Q: A phenylalanine lies on a helix of our target, a bacteriocin immunity protein from Lewinellaceae, where both chains of an antibody Fv meet it.

The target sequence is: MSINEILQAQFLEVVENQLRMDDPAETRLTLERLEQAGYSRQDSKKMISACVAVAIADTLSSNEPFDEARYIKNLNRLPDLPE

The starting Fv is: VH: QVQLPESGPRLVKPSETLSLTCSVSGESLFSSGHLWTWIRQHPGKGLEWIGNIFGKGLTDYSPSLKTRLTISIDTSKNQFYLRLNSATAADTAVYYCARNDLLFSFRTFGGVKSMVWGQGTTVTVSS VL: DIVMTQSPLSLPVTPGEPASISCRSSQSLLFFLYFTLLDWYLQKPGQSPQLLIYLASVRESGVPDRFSGSGSGTYFTLKISRVEAEDVGVYYCMQLLDSPPTFGQGTKVEIK

The predicted pose of the binder on its target:
Amino acid sequence: MSINEILQAQFLEVVENQLRMDDPAETRLTLERLEQAGYSRQDSKKMISACVAVAIADTLSSNEPFDEARYIKNLNRLPDLPE
Amino acid sequence: QVQLPESGPRLVKPSETLSLTCSVSGESLFSSGHLWTWIRQHPGKGLEWIGNIFGKGLTDYSPSLKTRLTISIDTSKNQFYLRLNSATAADTAVYYCARNDLLFSFRTFGGVKSMVWGQGTTVTVSS
Amino acid sequence: DIVMTQSPLSLPVTPGEPASISCRSSQSLLFFLYFTLLDWYLQKPGQSPQLLIYLASVRESGVPDRFSGSGSGTYFTLKISRVEAEDVGVYYCMQLLDSPPTFGQGTKVEIK
Repeated sequence: MSINEILQAQFLEVVENQLRMDDPAETRLTLERLEQAGYSRQDSKKMISACVAVAIADTLSSNEPFDEARYIKNLNRLPDLPE
Repeated sequence: QVQLPESGPRLVKPSETLSLTCSVSGESLFSSGHLWTWIRQHPGKGLEWIGNIFGKGLTDYSPSLKTRLTISIDTSKNQFYLRLNSATAADTAVYYCARNDLLFSFRTFGGVKSMVWGQGTTVTVSS
Repeated sequence: DIVMTQSPLSLPVTPGEPASISCRSSQSLLFFLYFTLLDWYLQKPGQSPQLLIYLASVRESGVPDRFSGSGSGTYFTLKISRVEAEDVGVYYCMQLLDSPPTFGQGTKVEIK
């Protein structure tokens, strides 16, 4: 198992935990919206996990606390790429 | 504190098997979810990744060594191993074991990146 | 394999002055939109390598803030704002994007 595969699994695990806890609720709402737009559940979760990766990278690079408002904004942009 | 001493024979004859043990102290191999890694450094040269093992036996090997290489784990002994068959003089190097951490937490969105290296053991392949 | 090319290979320095080491990859090290899988290591004489910088720009815990990493895509720089005598050794970049992970050739930093 490569480092890339392990990182992708960790990002998806964050998505799964958000869905299980319903926190933030916007993760569930985004998943539902993407599925209604015709994306598979797996592809929808993968797109959400890209937002997770961006949030982690930003937090590590800036040394600032997690920016939930930016995360939610990126969720709402899907299927467009997060910023 | 996690420590990763390497051990094994320091002299290996050509065509024989190079075998090394990394003994992990300070944490359990099974419960950690880390990448357990072998890296080597040839005399006067740079670093070369050999391979890693994750979980209960998921391996990834250097393509140049893959046909001769086995990395394995024994969680009951808290050790992981390097076995390189058909040794040649080109395998002479300092061998390091290492733990690569890539864990990310749910709510902090921060990771703890930590790379713990053993002190290295010199293996010479010579007749 | 992704080829990592460091420059310079030898870097004599005067303490108190800045130093800069570059690393170029044969392909982009960007993973999953935003993660740049590039590490910097220092191997001091007689020691194991130690991690300085990961994700191209994030300092490892305990690493002095005179060390900084930057870059994206295929070109990366490690900077030391004020070199100290304890900074001598061989610096390596390493990519973790693709298997096999690969290192640059190393940059030997030594006092003039």

How should I read the positions?

A: Numbering is sequential along each chain. Binder residues are marked heavy or light; unmarked ones, like that phenylalanine, F11, are the target's. All structures and binding effects are computed, not measured.

Q: One mutant combines heavy L35N, heavy L103F, light F32L and light L97Y. What happens?

A: Originally, heavy L35 touches I3 and I6, heavy L103 grazes Q10, light F32 covers Q8, F11, S49, A50 and A53, and light L97 hydrogen-bonds to N4 through its backbone. Predicted binding is essentially unchanged, so the start remains the incumbent. Light L32 still reaches F11 and A53, and the backbone bond survives, which may explain the tolerance.

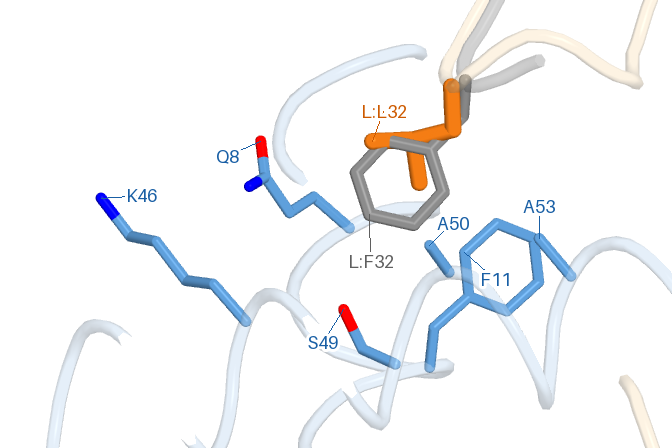
Light F32L beside Q8, F11 and A53, with the old side chain gray, the new one orange and the target blue. Each close-up shows one of several predicted models, with close polar atoms joined by dashes; the description keeps to bonds found in a majority of the models.

Q: What about heavy L102A?

A: This CDR-H3 leucine rests on L7, its backbone bonding to Q10. Predicted affinity falls. The mutant has no reliable pose, so lost nonpolar packing is only a guess.

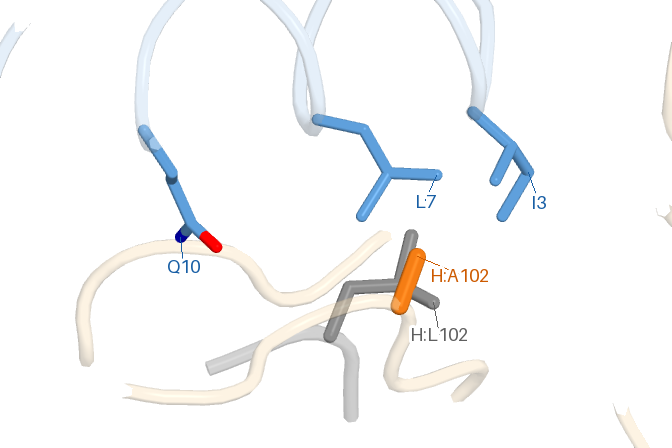
Heavy L102A with I3, L7 and Q10.

Q: And light Y34R?

A: The tyrosine, in CDR-L1, lies against V54. Predicted binding is improved, giving a new incumbent. Arginine packs along V54 and A57, forms a salt bridge with D58 and hydrogen-bonds to the E83 backbone. Those polar contacts apparently outweigh the like charge of nearby R70.

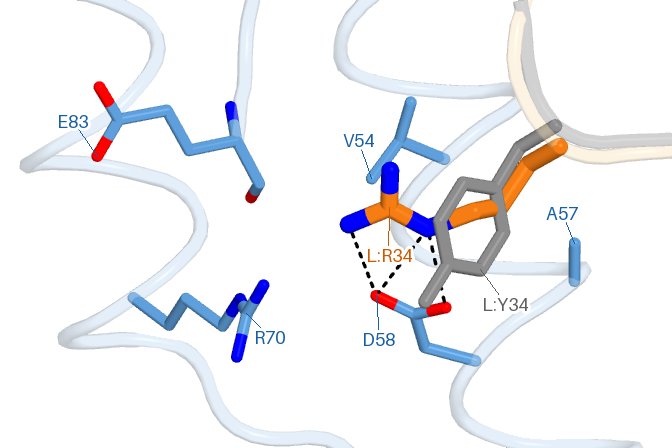
Light Y34R with V54, D58, R70 and E83.

Q: What do heavy F109M and heavy G111L do?

A: In CDR-H3, the phenylalanine contacts A55, I56, T59 and F66, while the glycine skims L60. Predicted affinity rises, and both changes are kept. Methionine reaches V14, V52, A55, I56, F66 and Y71; leucine covers I56 and L60. Either could be filling this hydrophobic surface better.

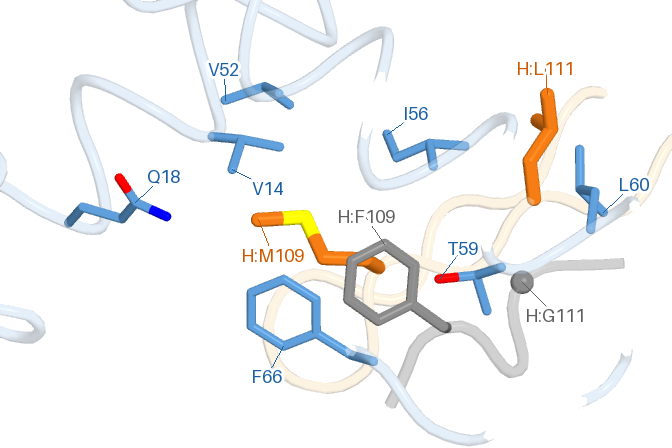
Heavy F109M and heavy G111L with V14, I56, L60 and F66.

Q: How about heavy G110T with light F32M, light F35Y and light S99T?

A: Heavy G110 and light S99 lack stable contacts. Light F32 touches F11, A50 and A53, and light F35 touches F11, A53, I56 and A57. The set is predicted to improve binding and joins the incumbent. The tyrosine adds hydrogen bonds to the A53 and A57 backbone, methionine retains F11 and A53, and both threonines brush the target. No single change can be credited.

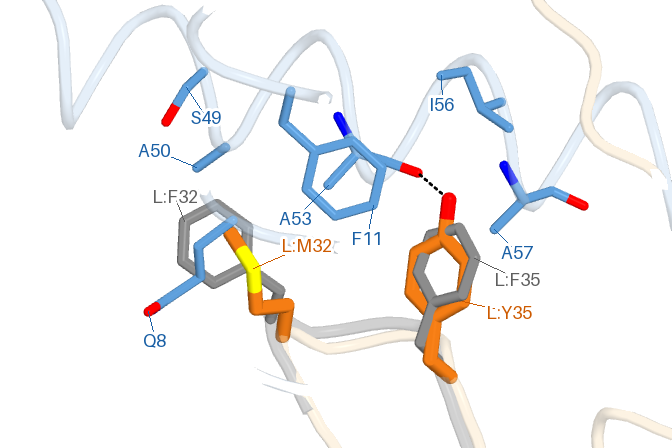
Light F35Y and light F32M with F11, A53 and A57.

Q: Suppose we combine heavy L35E, heavy F104Y, light R34F and light L97F?

A: Beforehand, heavy L35 touches I6, heavy F104 contacts L7, Q10, F11 and I56, light R34 pairs with D58, and light L97 bonds to N4. Predicted affinity is far lower. The salt bridge and E83 bond vanish, heavy Y104 leaves L7 and F11, and glutamate brings charge beside nonpolar I6. Any of these could contribute.

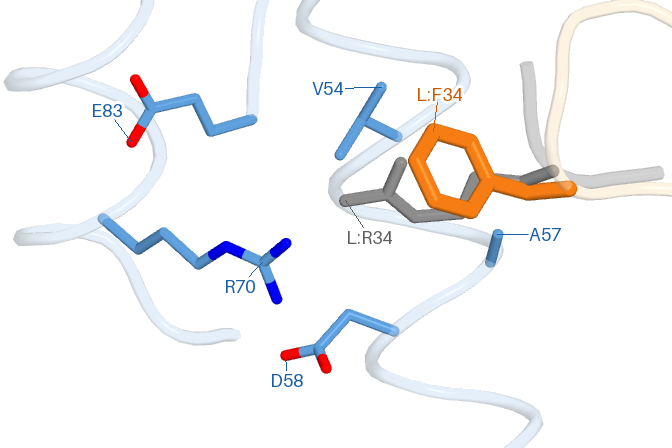
Light R34F with V54, D58 and E83.

Q: And heavy L35F, heavy M109H, light Y35F and light L37Q?

A: Heavy L35 meets I6, and heavy M109 spans V14, V52, I56 and F66. Light Y35 bonds to the A53 and A57 backbone, while light L37 grazes N4 and L7. Predicted binding is greatly reduced. Heavy F35 gains packing and light Q37 bonds to N4, but the tyrosine's bonds disappear and histidine retains only F66. Its polar ring may suit that greasy patch poorly.

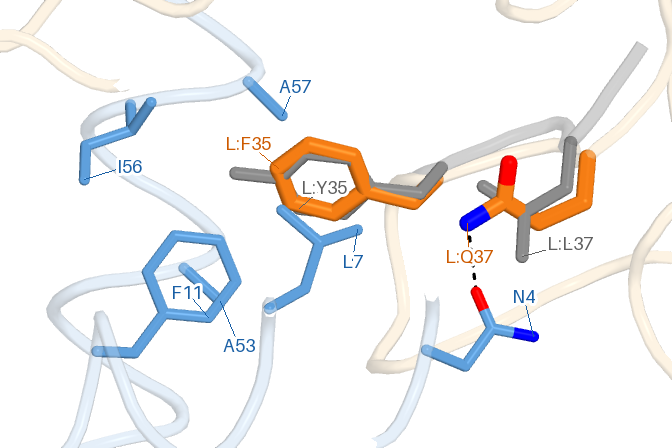
Light Y35F and light L37Q with N4, L7, A53 and A57.

Q: What follows from light L96N alone?

A: This CDR-L3 leucine sits against I3. The change is predicted to impair binding. Asparagine still touches I3, but an amide is probably a poorer partner for that hydrocarbon side chain.

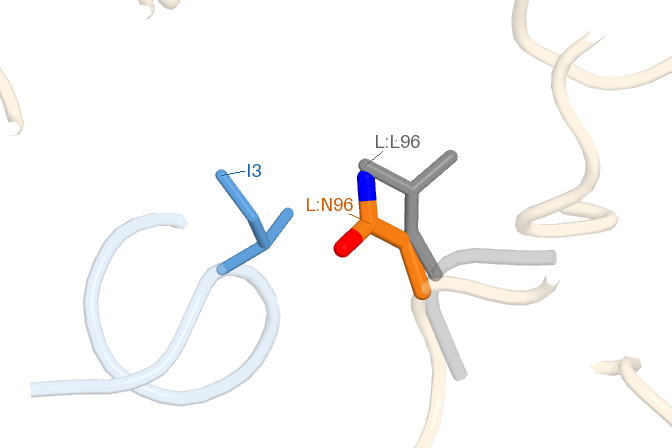
Light L96N with I3.

Q: What about heavy L35R plus heavy F106I?

A: The leucine contacts I6, and the phenylalanine V14 and N17. Predicted affinity falls sharply. Arginine lies against I3 and I6 with no salt bridge, and isoleucine only brushes N17. Misplaced charge, lost ring packing or both may be responsible.

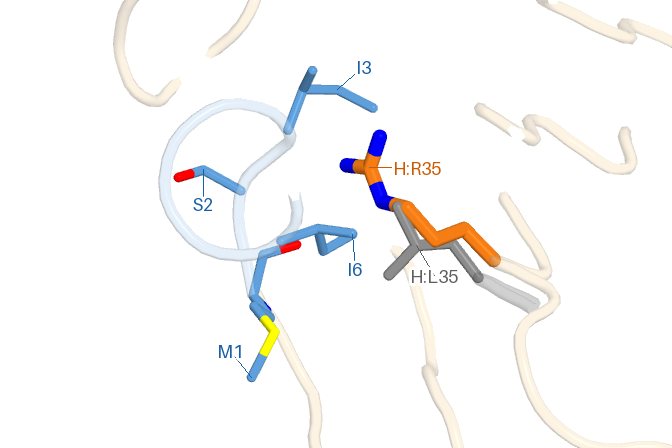
Heavy L35R with M1, I3 and I6.

Q: How does heavy M109I fare?

A: Methionine here reaches V14, V52, I56 and F66. Predicted affinity is much lower. Isoleucine holds only I56, suggesting that hydrophobicity is not enough: a shorter, branched side chain seems unable to span the patch.

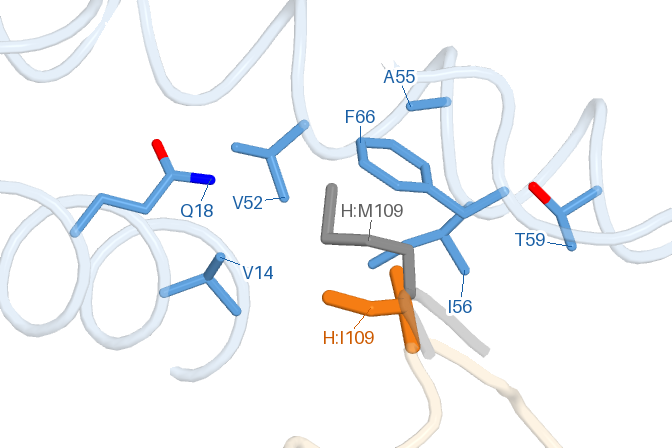
Heavy M109I with V14, V52, I56 and F66.

Q: And light F31H with light T99S?

A: The phenylalanine lies across N4, L7 and Q8; the threonine grazes S2. Predicted binding is strongly reduced. Histidine trades that packing for a hydrogen bond to Q8, and serine has no lasting contact. The ring swap seems the likelier cause, though it is not isolated.

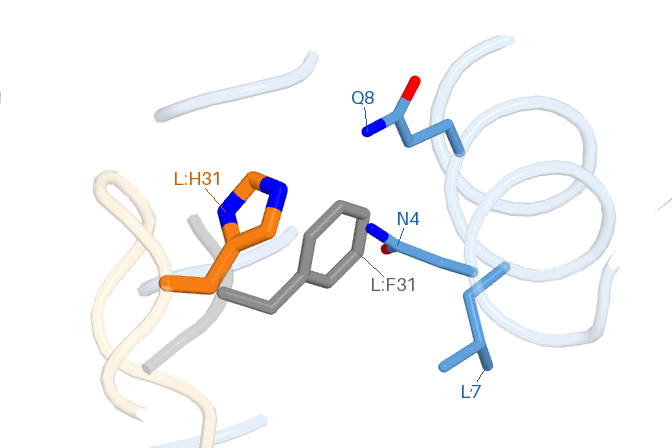
Light F31H with N4, L7 and Q8.

Q: What does heavy L102Q do?

A: In the incumbent, this leucine touches I3 and L7. Predicted affinity is lower. Glutamine only skims I3, I6, L7 and Q10. Together with the alanine mutant, this suggests a need for nonpolar bulk.

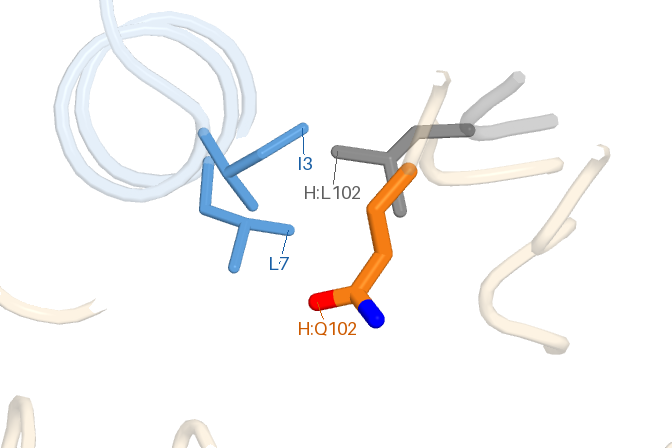
Heavy L102Q with I3 and L7, the old binder overlaid on the new pose.

Q: How about heavy L58I with light Y35F?

A: The leucine grazes M1; the tyrosine packs against F11, A53 and A57 and bonds to the latter two's backbone. Predicted binding is about the same, and the incumbent stays. Isoleucine settles on M1, while phenylalanine keeps the packing and adds I56. The hydroxyl therefore looks dispensable, unless those gains mask its loss.

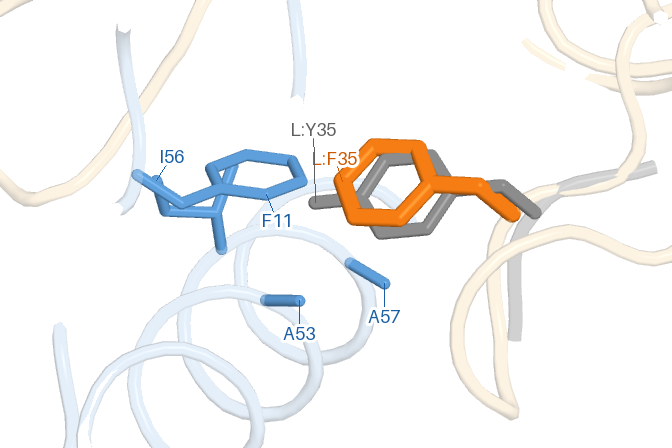
Light Y35F with F11, A53, I56 and A57.

Q: And heavy L102S, heavy F106P, light Y35S and light T99S?

A: The original residues touch, respectively, I3 and L7; V14 and N17; F11, A53 and A57; and, faintly, S2. Predicted affinity falls steeply. Heavy S102 has just a backbone bond to Q10, and the others make little or no contact. Shrinking three large side chains probably strips away too much packing.

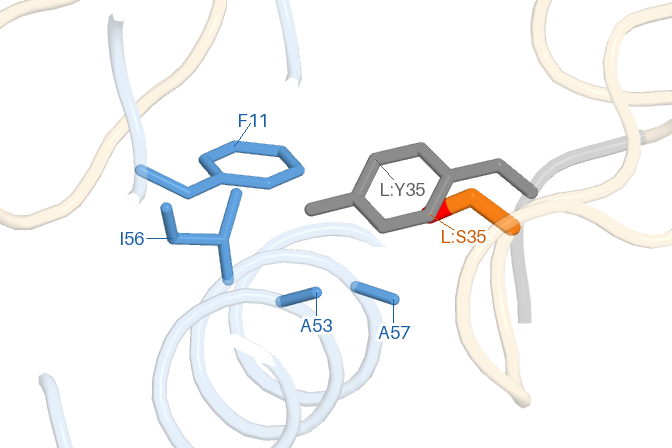
Light Y35S with F11, A53 and A57.

Q: What about heavy G33A with light V58Q?

A: Neither original residue has a persistent contact in the incumbent. Predicted binding is improved, and both changes are kept. Glutamine, in CDR-L2, reaches L60, while alanine stays off the target. The added contact may help, but the pair's effects cannot be separated.

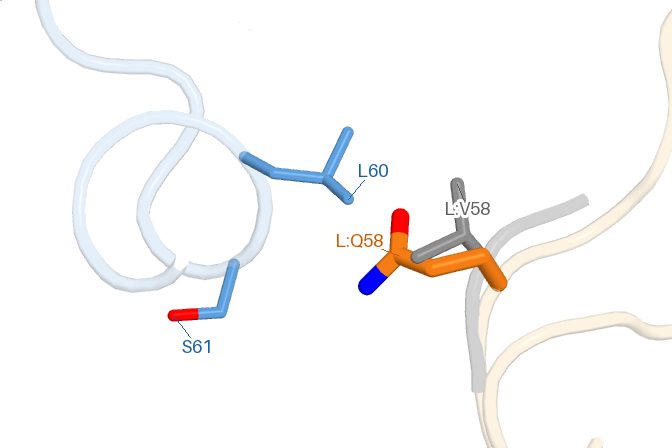
Light V58Q with L60 and S61.

Q: Which design is best overall?

A: That mutant, whose predicted affinity is far higher than the start's, with a confidently modelled interface. It carries heavy G33A, F109M, G110T and G111L, and light F32M, Y34R, F35Y, V58Q and S99T.

Its sequence is: VH: QVQLPESGPRLVKPSETLSLTCSVSGESLFSSAHLWTWIRQHPGKGLEWIGNIFGKGLTDYSPSLKTRLTISIDTSKNQFYLRLNSATAADTAVYYCARNDLLFSFRTMTLVKSMVWGQGTTVTVSS VL: DIVMTQSPLSLPVTPGEPASISCRSSQSLLFMLRYTLLDWYLQKPGQSPQLLIYLASQRESGVPDRFSGSGSGTYFTLKISRVEAEDVGVYYCMQLLDTPPTFGQGTKVEIK

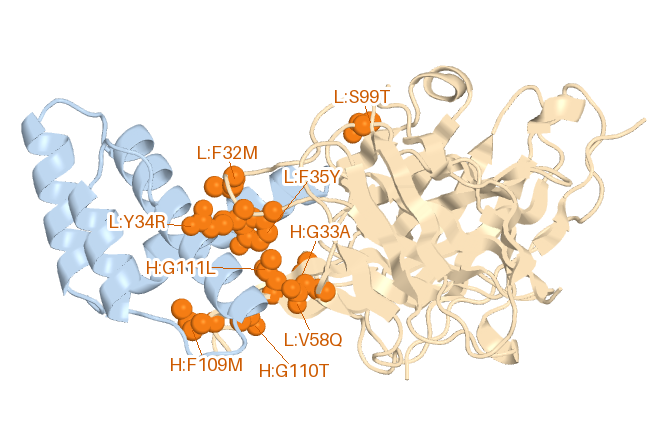
The final complex, with the target pale blue, the binder pale orange and changed side chains as orange spheres.

Q: What does this target want from a binder?

A: The predictions favor broad nonpolar packing, with arginine at light 34 pairing with D58. Single changes support leucine at light 96 against I3, leucine at heavy 102 against L7, and methionine over isoleucine at heavy 109, although it retains only F66 in the final model.

Combined changes point less firmly to aromatic rings at light 31 over L7, light 35 over F11, and heavy 104 and 106 near V14, plus leucine at heavy 111 against I56. The predictions argue against shrinking these side chains, making them much more polar, or placing charge at heavy 35 beside I3 and I6.